# Nanobody replacements against a DUF5615 protein

The target is a DUF5615 domain-containing protein from Hyphomicrobiales. The site lies in its N-terminal half, on a surface of strands, flanking helices and connecting loops.

Target sequence: MNFLLDAGVPISVGRTLQEHNHSVIFYPEVLPEKATDLHVCETALRNDAILVAIDGDMRRIANRFGNNPRFDKLSLLHFGCNEALAAKRLTQAMALIEAEWAFKLEKASRRLWFEVTGQYFKTVR

Starting nanobody (VHH) sequence: QLQLVESGGGLVQAGGSMRLSCAASRNINRYIVGWHRQAPGKQRELVAKIAFNITNYADSVKGRFTISRDNTKNTVYLQMNSLKVEDTAVYYCAAKIAADDEEYWGQGTQVTVSS

In silico complex, binder last:
């Protein structure tokens, strides 16, 4: 799996994904400092990458992409938990995330949309 | 344990083209791979880098150089067009994993642009 991480995502999350044999890029390492959210989303789509975010507000993410049909295939892994817990919660969710990705790969119309909180996991199909 | 071997360097006239290759000993899909260059008397500088299909270029080479990757061959390329005398340098391939500080370097290949 290819993961494109927002700059606010802890390095421990990236390390956990790599320990599970996934590819990780923090988008500031490869995109201009002034890259727009639209450019980041297009980059994730072009690379069949899962956008990873922890800046915590699903409403803000939904407002960026909610009415744009170009991004209805964008895959997202979102952390709605304390940054100190994100890697631990990710380890607990990893098998379920991998199962959701396998489900997504069965049809080109599908995406992964996965939320990790301190208390639950949520997938949107 | 990742080994990188550069090839394709040599002598070329200004305005000419050249393609460098960086062959990796293992799959490099998870790596950020970059081309760096060092001209005589100057510090080594990043020229281009690629991660997934995301590319970045130094301002001095934008529009003239293209970095690309062939994962089936574990190889990264640098296509250099409209070469200038200022592009004369030893070109190095480097690779790293995003969450790791360790970098792997090739031995370098000389590119010489004559007027």
């Amino acid at each position: 799996m290819n993961f494109l991480l927002d700059a606010g995502v802890p390095i421990s999350v990236g390390r956990t994904l790599q320990e599970h044999n996934h590819s990780v890029i923090f988008y500031p390492e490869v995109l201009p400092e002034k890259a727009t959210d639209l450019h980041v989303c297009e980059t994730a789509l072009r690379n069949d990458a899962i956008l990873v975010a922890i800046d915590g507000d699903m409403r803000r993410i939904a407002n960026r992409f909610g009415n744009n049909p170009r991004f209805d295939k964008l895959s997202l892994l979102h952390f709605g938990c304390n940054e100190a817990l994100a890697a631990k919660r990710l380890t607990q969710a990893m098998a379920l995330i991998e199962a959701e990705w396998a489900f997504k790969l069965e049809k080109a119309s599908r995406r992964l949309w996965f939320e990790v909180t301190g208390q639950y996991f949520k997938t949107v199909r | 344990q990742l080994q990188l071997v550069e090839s394709g360097g040599g002598l070329v006239q200004a305005g000419g083209s050249m393609r460098l290759s960086c062959a990796a000993s293992r799959n490099i899909n998870r790596y950020i791979v970059g081309w760096h260059r060092q001209a005589p008397g100057k510090q080594r500088e990043l020229v281009a880098k690629i991660a997934f299909n995301i590319t970045n270029y130094a301002d001095s080479v934008k529009g003239r150089f293209t970095i690309s990757r062939d994962n089936t061959k574990n190889t990264v390329y640098l296509q250099m067009n409209s070469l200038k005398v200022e592009d004369t340098a030893v070109y190095y391939c480097a690779a790293k994993i995003a969450a790791d500080d360790e970098e792997y370097w090739g031995q370098g290949t000389q590119v010489t642009v004559s007027s």

All structures and binding effects here are computed, so experiments might show something different. Residues are numbered sequentially along each chain, without an antibody numbering scheme. Each round compares one replacement in the binder's recognition loops (CDRs) with the parent sequence, the best design up to that point.

## Round 1: alanine 99 to valine

Q: What is the expected affinity change for the alanine 99 to valine variant?

A: An increase, and Val99 joins the parent sequence. This CDR3 residue keeps its backbone hydrogen bond to target Arg15 and now rests against Gly14, Arg15 and Gln18. The branched side chain probably covers helix surface that alanine cannot reach. Elsewhere, binder Asn29 gains a hydrogen bond to target Asn2, while binder Ile97 loses its packing against Gln18.

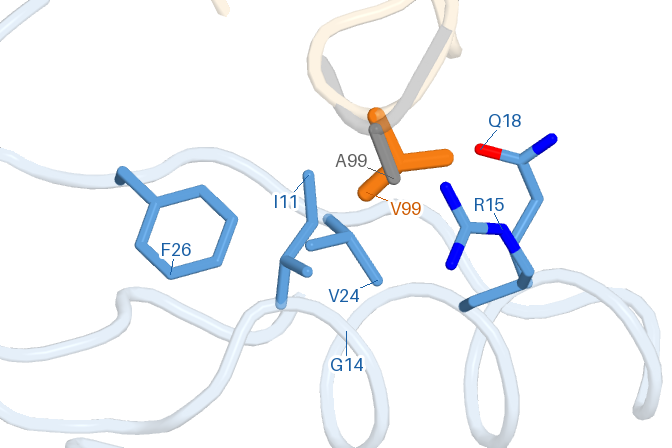
Alanine 99 (gray) to valine (orange), with target residues including Gly14, Arg15 and Gln18 in blue. Each close-up shows one of several predicted models, with close polar atoms joined by dashes; the text follows the consensus of the predictions, so the two can differ.

## Round 2: lysine 49 to histidine

Q: Would lysine 49 to histidine disrupt binding to the target?

A: Yes, predicted binding weakens, so Lys49 stays. In CDR2, lysine hydrogen-bonds to the backbone of target Glu29, whereas histidine only grazes Glu29 and Val30, probably for lack of reach. Binder Val99 also loses its backbone bond to target Arg15.

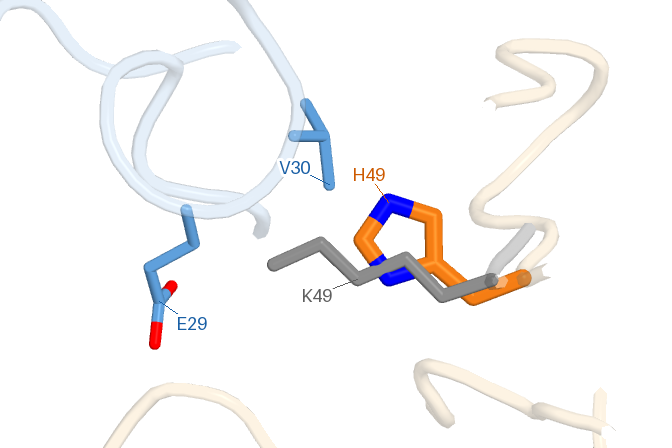
Lysine 49 to histidine, beside target Glu29 and Val30.

## Round 3: isoleucine 97 to threonine

Q: How does isoleucine 97 to threonine affect binding strength?

A: Computed binding strength increases greatly, and Thr97 is carried forward. Isoleucine at this CDR3 position hardly meets target Gln18, but threonine settles against it, and binder Ala98 gains contact with target Val24. A smaller, polar side chain plausibly fits better beside the glutamine amide.

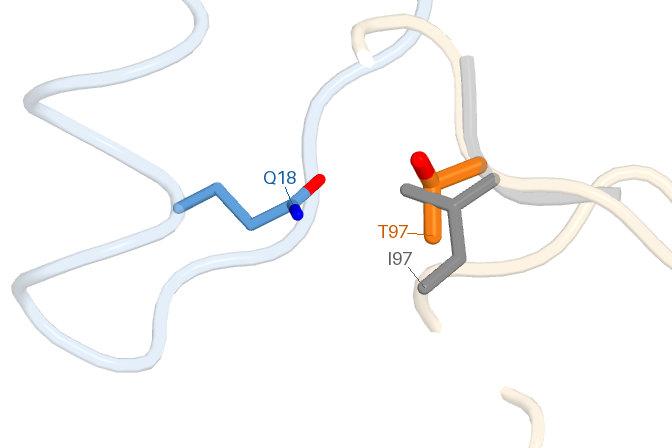
Isoleucine 97 to threonine, beside target Gln18.

## Round 4: phenylalanine 52 to asparagine

Q: If the phenylalanine 52 to asparagine variant were made, would it lose grip on the target?

A: Yes, its grip is predicted to loosen, so the replacement is dropped. The CDR2 phenylalanine lies against target Asn2, Phe3, Ser23, Ile25 and Asn47. Asparagine makes no lasting contact, and the binder sits differently on the target, suggesting that the ring serves as an anchor.

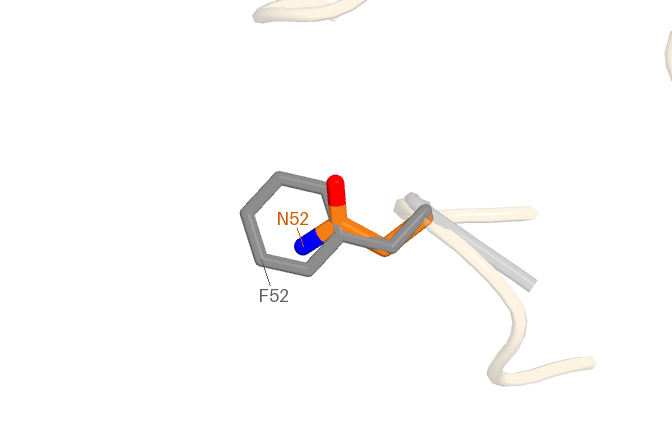
Phenylalanine 52 to asparagine, with the old binder overlaid on the new pose and no target residue near enough to draw.

## Round 5: phenylalanine 52 to tryptophan

Q: What affinity change is expected from phenylalanine 52 to tryptophan?

A: A predicted increase, and Trp52 enters the parent sequence. Tryptophan keeps the phenylalanine's partners, extends to target Leu4 and Ala49, and hydrogen-bonds to Ser23. Its broader ring system and NH donor appear to suit this partly polar patch. Binder Asn29 now bonds to target Ser23 through a backbone interaction in place of its earlier hydrogen bond.

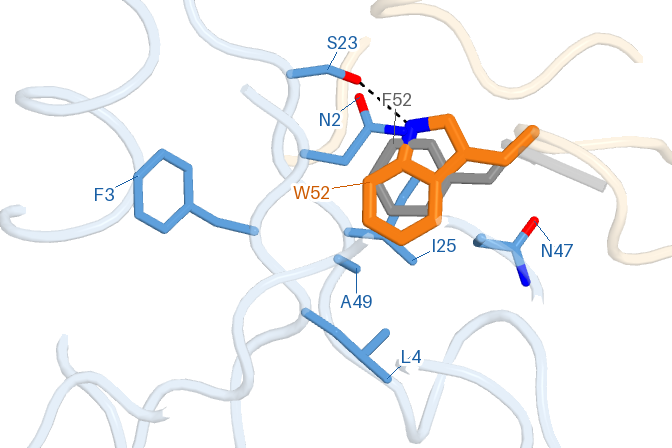
Phenylalanine 52 to tryptophan, among target residues including Leu4, Ser23, Ile25 and Ala49.

## Round 6: tryptophan 52 to leucine

Q: Would tryptophan 52 to leucine disrupt binding?

A: Yes, modelled binding suffers severely, and Trp52 is retained. Leucine still touches target Asn2, Ile25 and Asn47, but gives up Phe3, Leu4, Ala49 and Ser23, hydrogen bond included. Binder Asn29 reverts to its earlier bond with Ser23, and binder Arg30 gains contact with target Gln18. Hydrophobicity alone seems insufficient without a broad aromatic face.

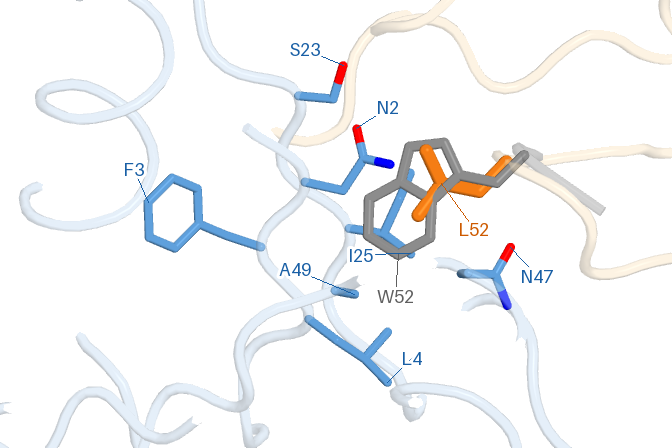
Tryptophan 52 to leucine, among target residues including Asn2, Phe3, Ile25 and Asn47.

## Round 7: isoleucine 54 to leucine

Q: What is the impact of isoleucine 54 to leucine on binding strength?

A: Predicted binding strength decreases, so Ile54 remains. This CDR2 isoleucine sits against target Val30 and Thr43, and leucine adds Leu31 and Asn47. The contacts do not explain the decline, though isoleucine's branching may fit better.

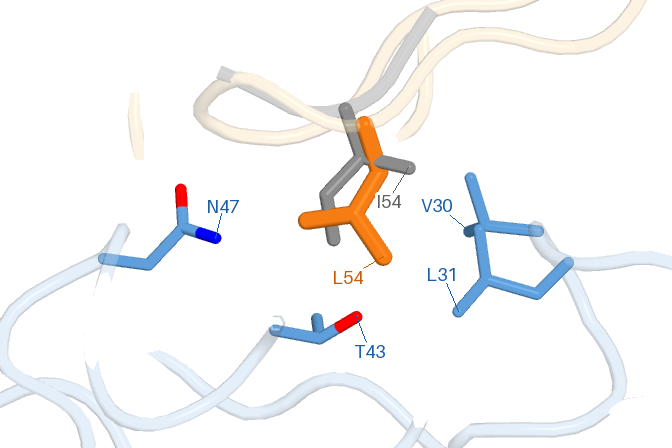
Isoleucine 54 to leucine, with target Val30, Leu31, Thr43 and Asn47.

## Round 8: asparagine 29 to leucine

Q: Would the asparagine 29 to leucine variant lose grip on the target?

A: Yes, its modelled grip loosens, and Asn29 stays. The CDR1 asparagine hydrogen-bonds to target Asn2 and has a backbone bond with Ser23. Leucine merely brushes Ser23, and binder Ile32 loses contact with target Ile25. These polar strand residues likely favor a partner that can hydrogen-bond.

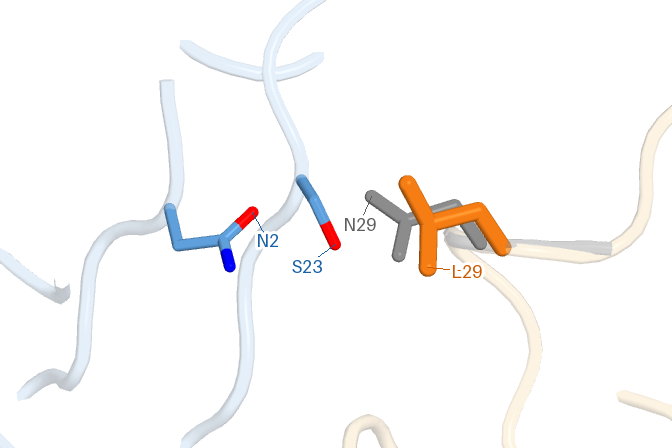
Asparagine 29 to leucine, beside target Asn2 and Ser23.

## Round 9: asparagine 53 to glycine

Q: What is the expected affinity change for asparagine 53 to glycine?

A: None to speak of, so the parent sequence keeps Asn53. Both residues make a backbone hydrogen bond from CDR2 to target Asn47, which may be why the side chain is dispensable.

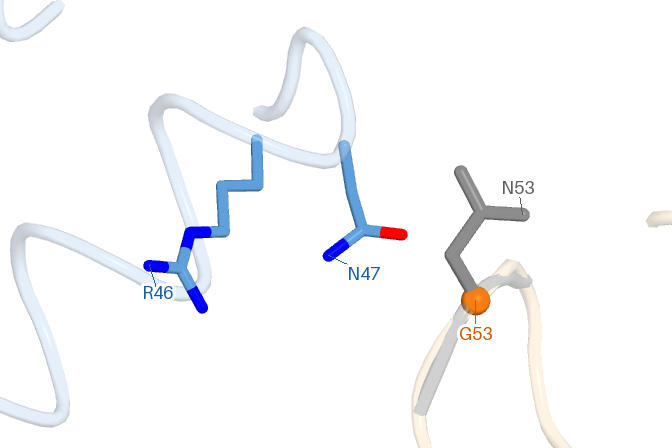
Asparagine 53 to glycine, beside target Arg46 and Asn47.

## Round 10: asparagine 53 to histidine

Q: Would asparagine 53 to histidine disrupt binding to the target?

A: No, predicted binding looks undisturbed, and the parent sequence is unchanged. Histidine preserves the backbone bond to target Asn47 and also leans against that residue, but the added contact appears to be worth little.

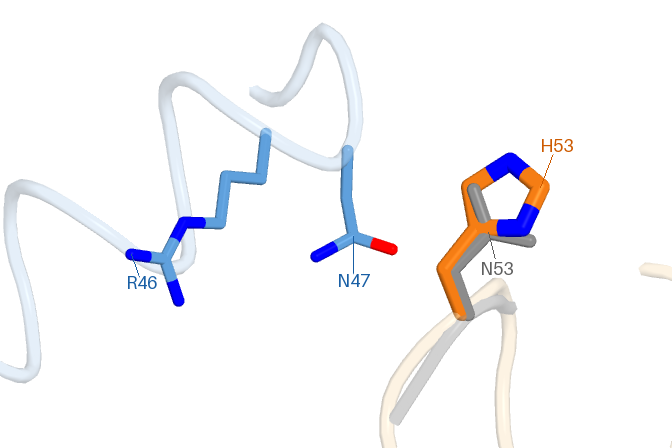
Asparagine 53 to histidine, beside target Arg46 and Asn47.

## Round 11: isoleucine 32 to phenylalanine

Q: What does isoleucine 32 to phenylalanine do to binding strength?

A: Computed binding strength decreases, so Ile32 is kept. In CDR1, isoleucine nestles against target Ile25 and Glu29. Phenylalanine also reaches Val30, but the salt bridge between binder Lys96 and target Glu29 disappears. The bulkier ring may disturb that charge pair.

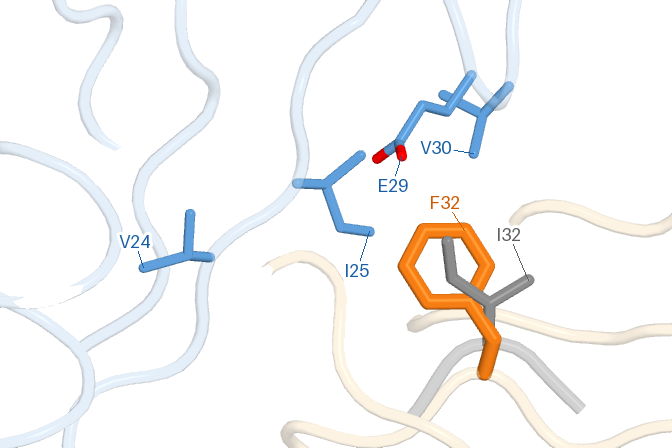
Isoleucine 32 to phenylalanine, with target Val24, Ile25, Glu29 and Val30.

## Round 12: asparagine 56 to methionine

Q: If the asparagine 56 to methionine variant were made, would it lose grip?

A: No, its grip is expected to stay about the same, and Asn56 remains. This CDR2 position exchanges a hydrogen bond to the backbone of target Val30 for packing against that residue, which binder Ile32 now touches too. The gains and the loss may roughly cancel.

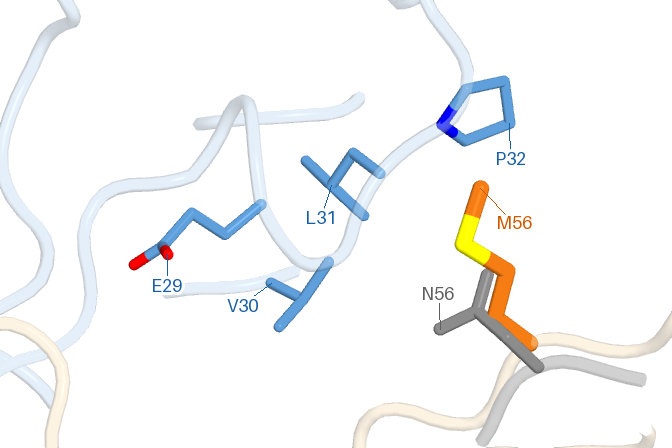
Asparagine 56 to methionine, with target Glu29, Val30, Leu31 and Pro32.

## Round 13: asparagine 53 to glutamate

Q: How is affinity expected to change with asparagine 53 to glutamate?

A: Hardly at all, and Asn53 stays. The backbone bond to target Asn47 persists, and the new negative charge forms no salt bridge with nearby target Arg46. As with glycine and histidine, the backbone seems to do the work.

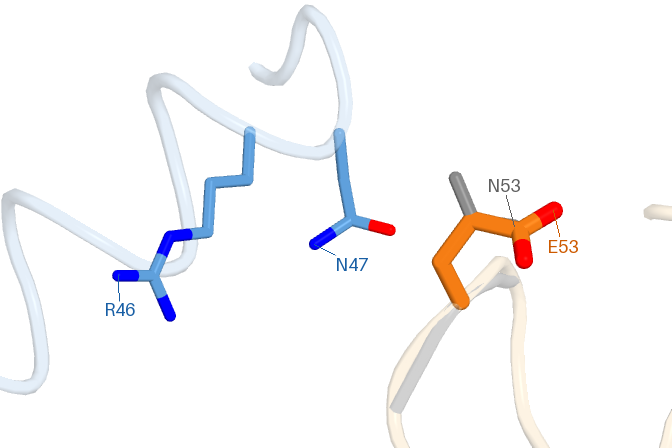
Asparagine 53 to glutamate, beside target Arg46 and Asn47.

## Round 14: threonine 97 to glutamine

Q: Would threonine 97 to glutamine disrupt binding?

A: Yes, modelled binding weakens, so Thr97 is retained. In the current parent sequence, threonine both touches and hydrogen-bonds to target Gln18, while glutamine keeps only the packing. Also lost are binder Asp100's hydrogen bond to Gln18, binder Lys96's salt bridge with target Glu29, and binder Ile32's contact with target Ile25. The longer side chain may unsettle CDR3 and its neighbors.

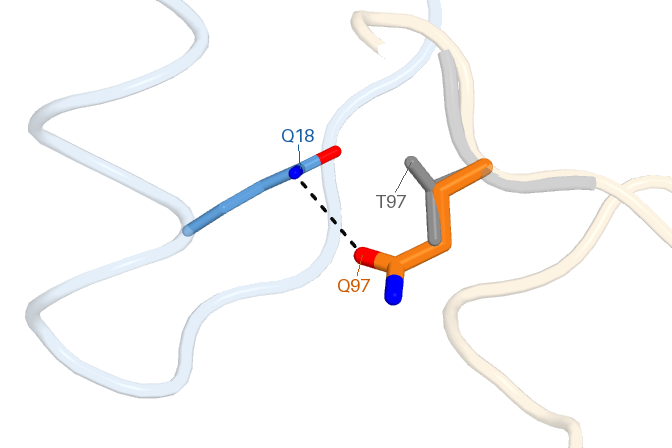
Threonine 97 to glutamine, beside target Gln18.

## Round 15: alanine 98 to isoleucine

Q: What is the impact of alanine 98 to isoleucine on binding strength?

A: Predicted binding strength falls sharply, and Ala98 stays. Either CDR3 residue contacts target Val24 and Phe26, but with isoleucine, binder Thr97 no longer packs against target Gln18. The contacts only partly explain so large a drop. Possibly the space fits a methyl group, and extra bulk pushes the loop outward.

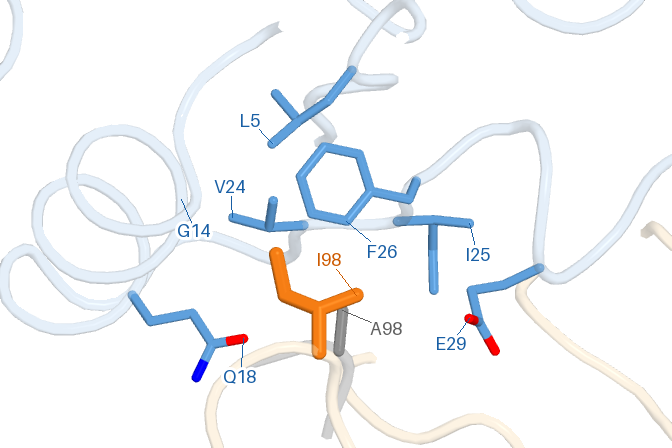
Alanine 98 to isoleucine, among target residues including Gln18, Val24 and Phe26.

## Round 16: arginine 30 to threonine

Q: Would the arginine 30 to threonine variant lose grip on the target?

A: Yes, its computed grip loosens, so Arg30 remains. The CDR1 arginine only skims target Gln18, Asn21 and Ser23, whereas threonine sits against Ser23. These contacts offer no clear reason for the decline.

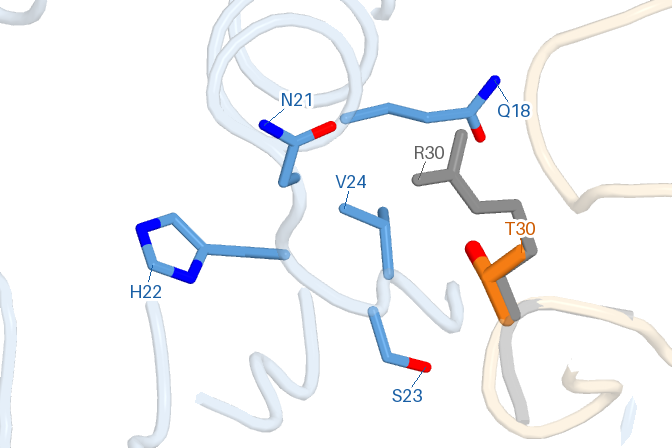
Arginine 30 to threonine, near target residues including Gln18, Asn21 and Ser23.

## Round 17: threonine 97 to histidine

Q: What is the expected affinity change for threonine 97 to histidine?

A: A decrease, and Thr97 is kept. Threonine's hydrogen bond and packing with target Gln18 give way to a glancing contact. Binder Asn29 loses its bond to target Asn2, and binder Ile32 and Ala98 lose their packing against target Ile25 and Val24, respectively. The ring is probably too bulky for this position.

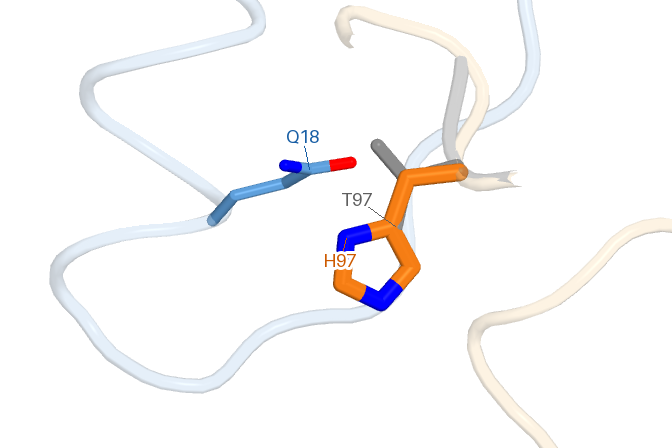
Threonine 97 to histidine, beside target Gln18.

## The resulting design

The best design combines alanine 99 to valine, isoleucine 97 to threonine and phenylalanine 52 to tryptophan. It is predicted to bind far better than the starting nanobody, and its interface is modelled with confidence.

Final sequence: QLQLVESGGGLVQAGGSMRLSCAASRNINRYIVGWHRQAPGKQRELVAKIAWNITNYADSVKGRFTISRDNTKNTVYLQMNSLKVEDTAVYYCAAKTAVDDEEYWGQGTQVTVSS

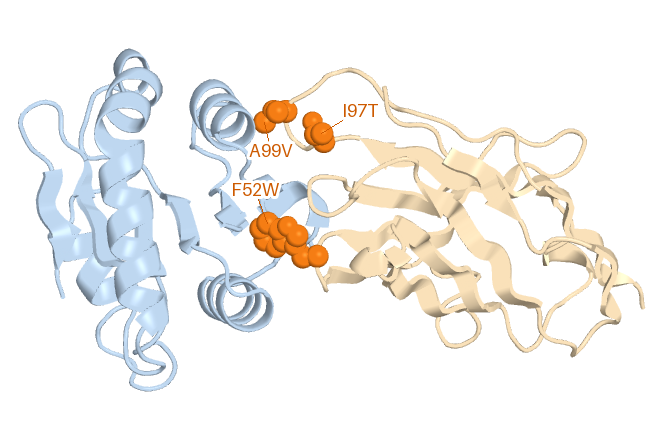
The final complex, with the target pale blue, the binder pale orange and the side chains that differ from the start as orange spheres.

## What this target wants from a binder

The predictions favor a large aromatic at binder position 52, with tryptophan the best of those tried, spanning the target strands and bonding to Ser23. In CDR3 they favor compact side chains: polar Thr97 beside target Gln18, tiny Ala98 against Val24 and Phe26, and hydrophobic Val99 on the helix around Gly14 and Arg15.

Around this core, the predictions favor binder Asn29 and Lys49 as hydrogen-bonding partners, isoleucines at 32 and 54 for packing, and arginine over threonine at 30. Binder Lys96 and Asp100 add polar links to target Glu29 and Gln18, though neither is varied. Positions 53 and 56 tolerate the replacements tried.

The changes to avoid, on this computed evidence, are removing the aromatic at 52, giving up the hydrogen bonds at 29 or 49, and adding bulk at 32, 97 or 98. Touching more of the target is not enough by itself, as leucine at 54 and phenylalanine at 32 both illustrate.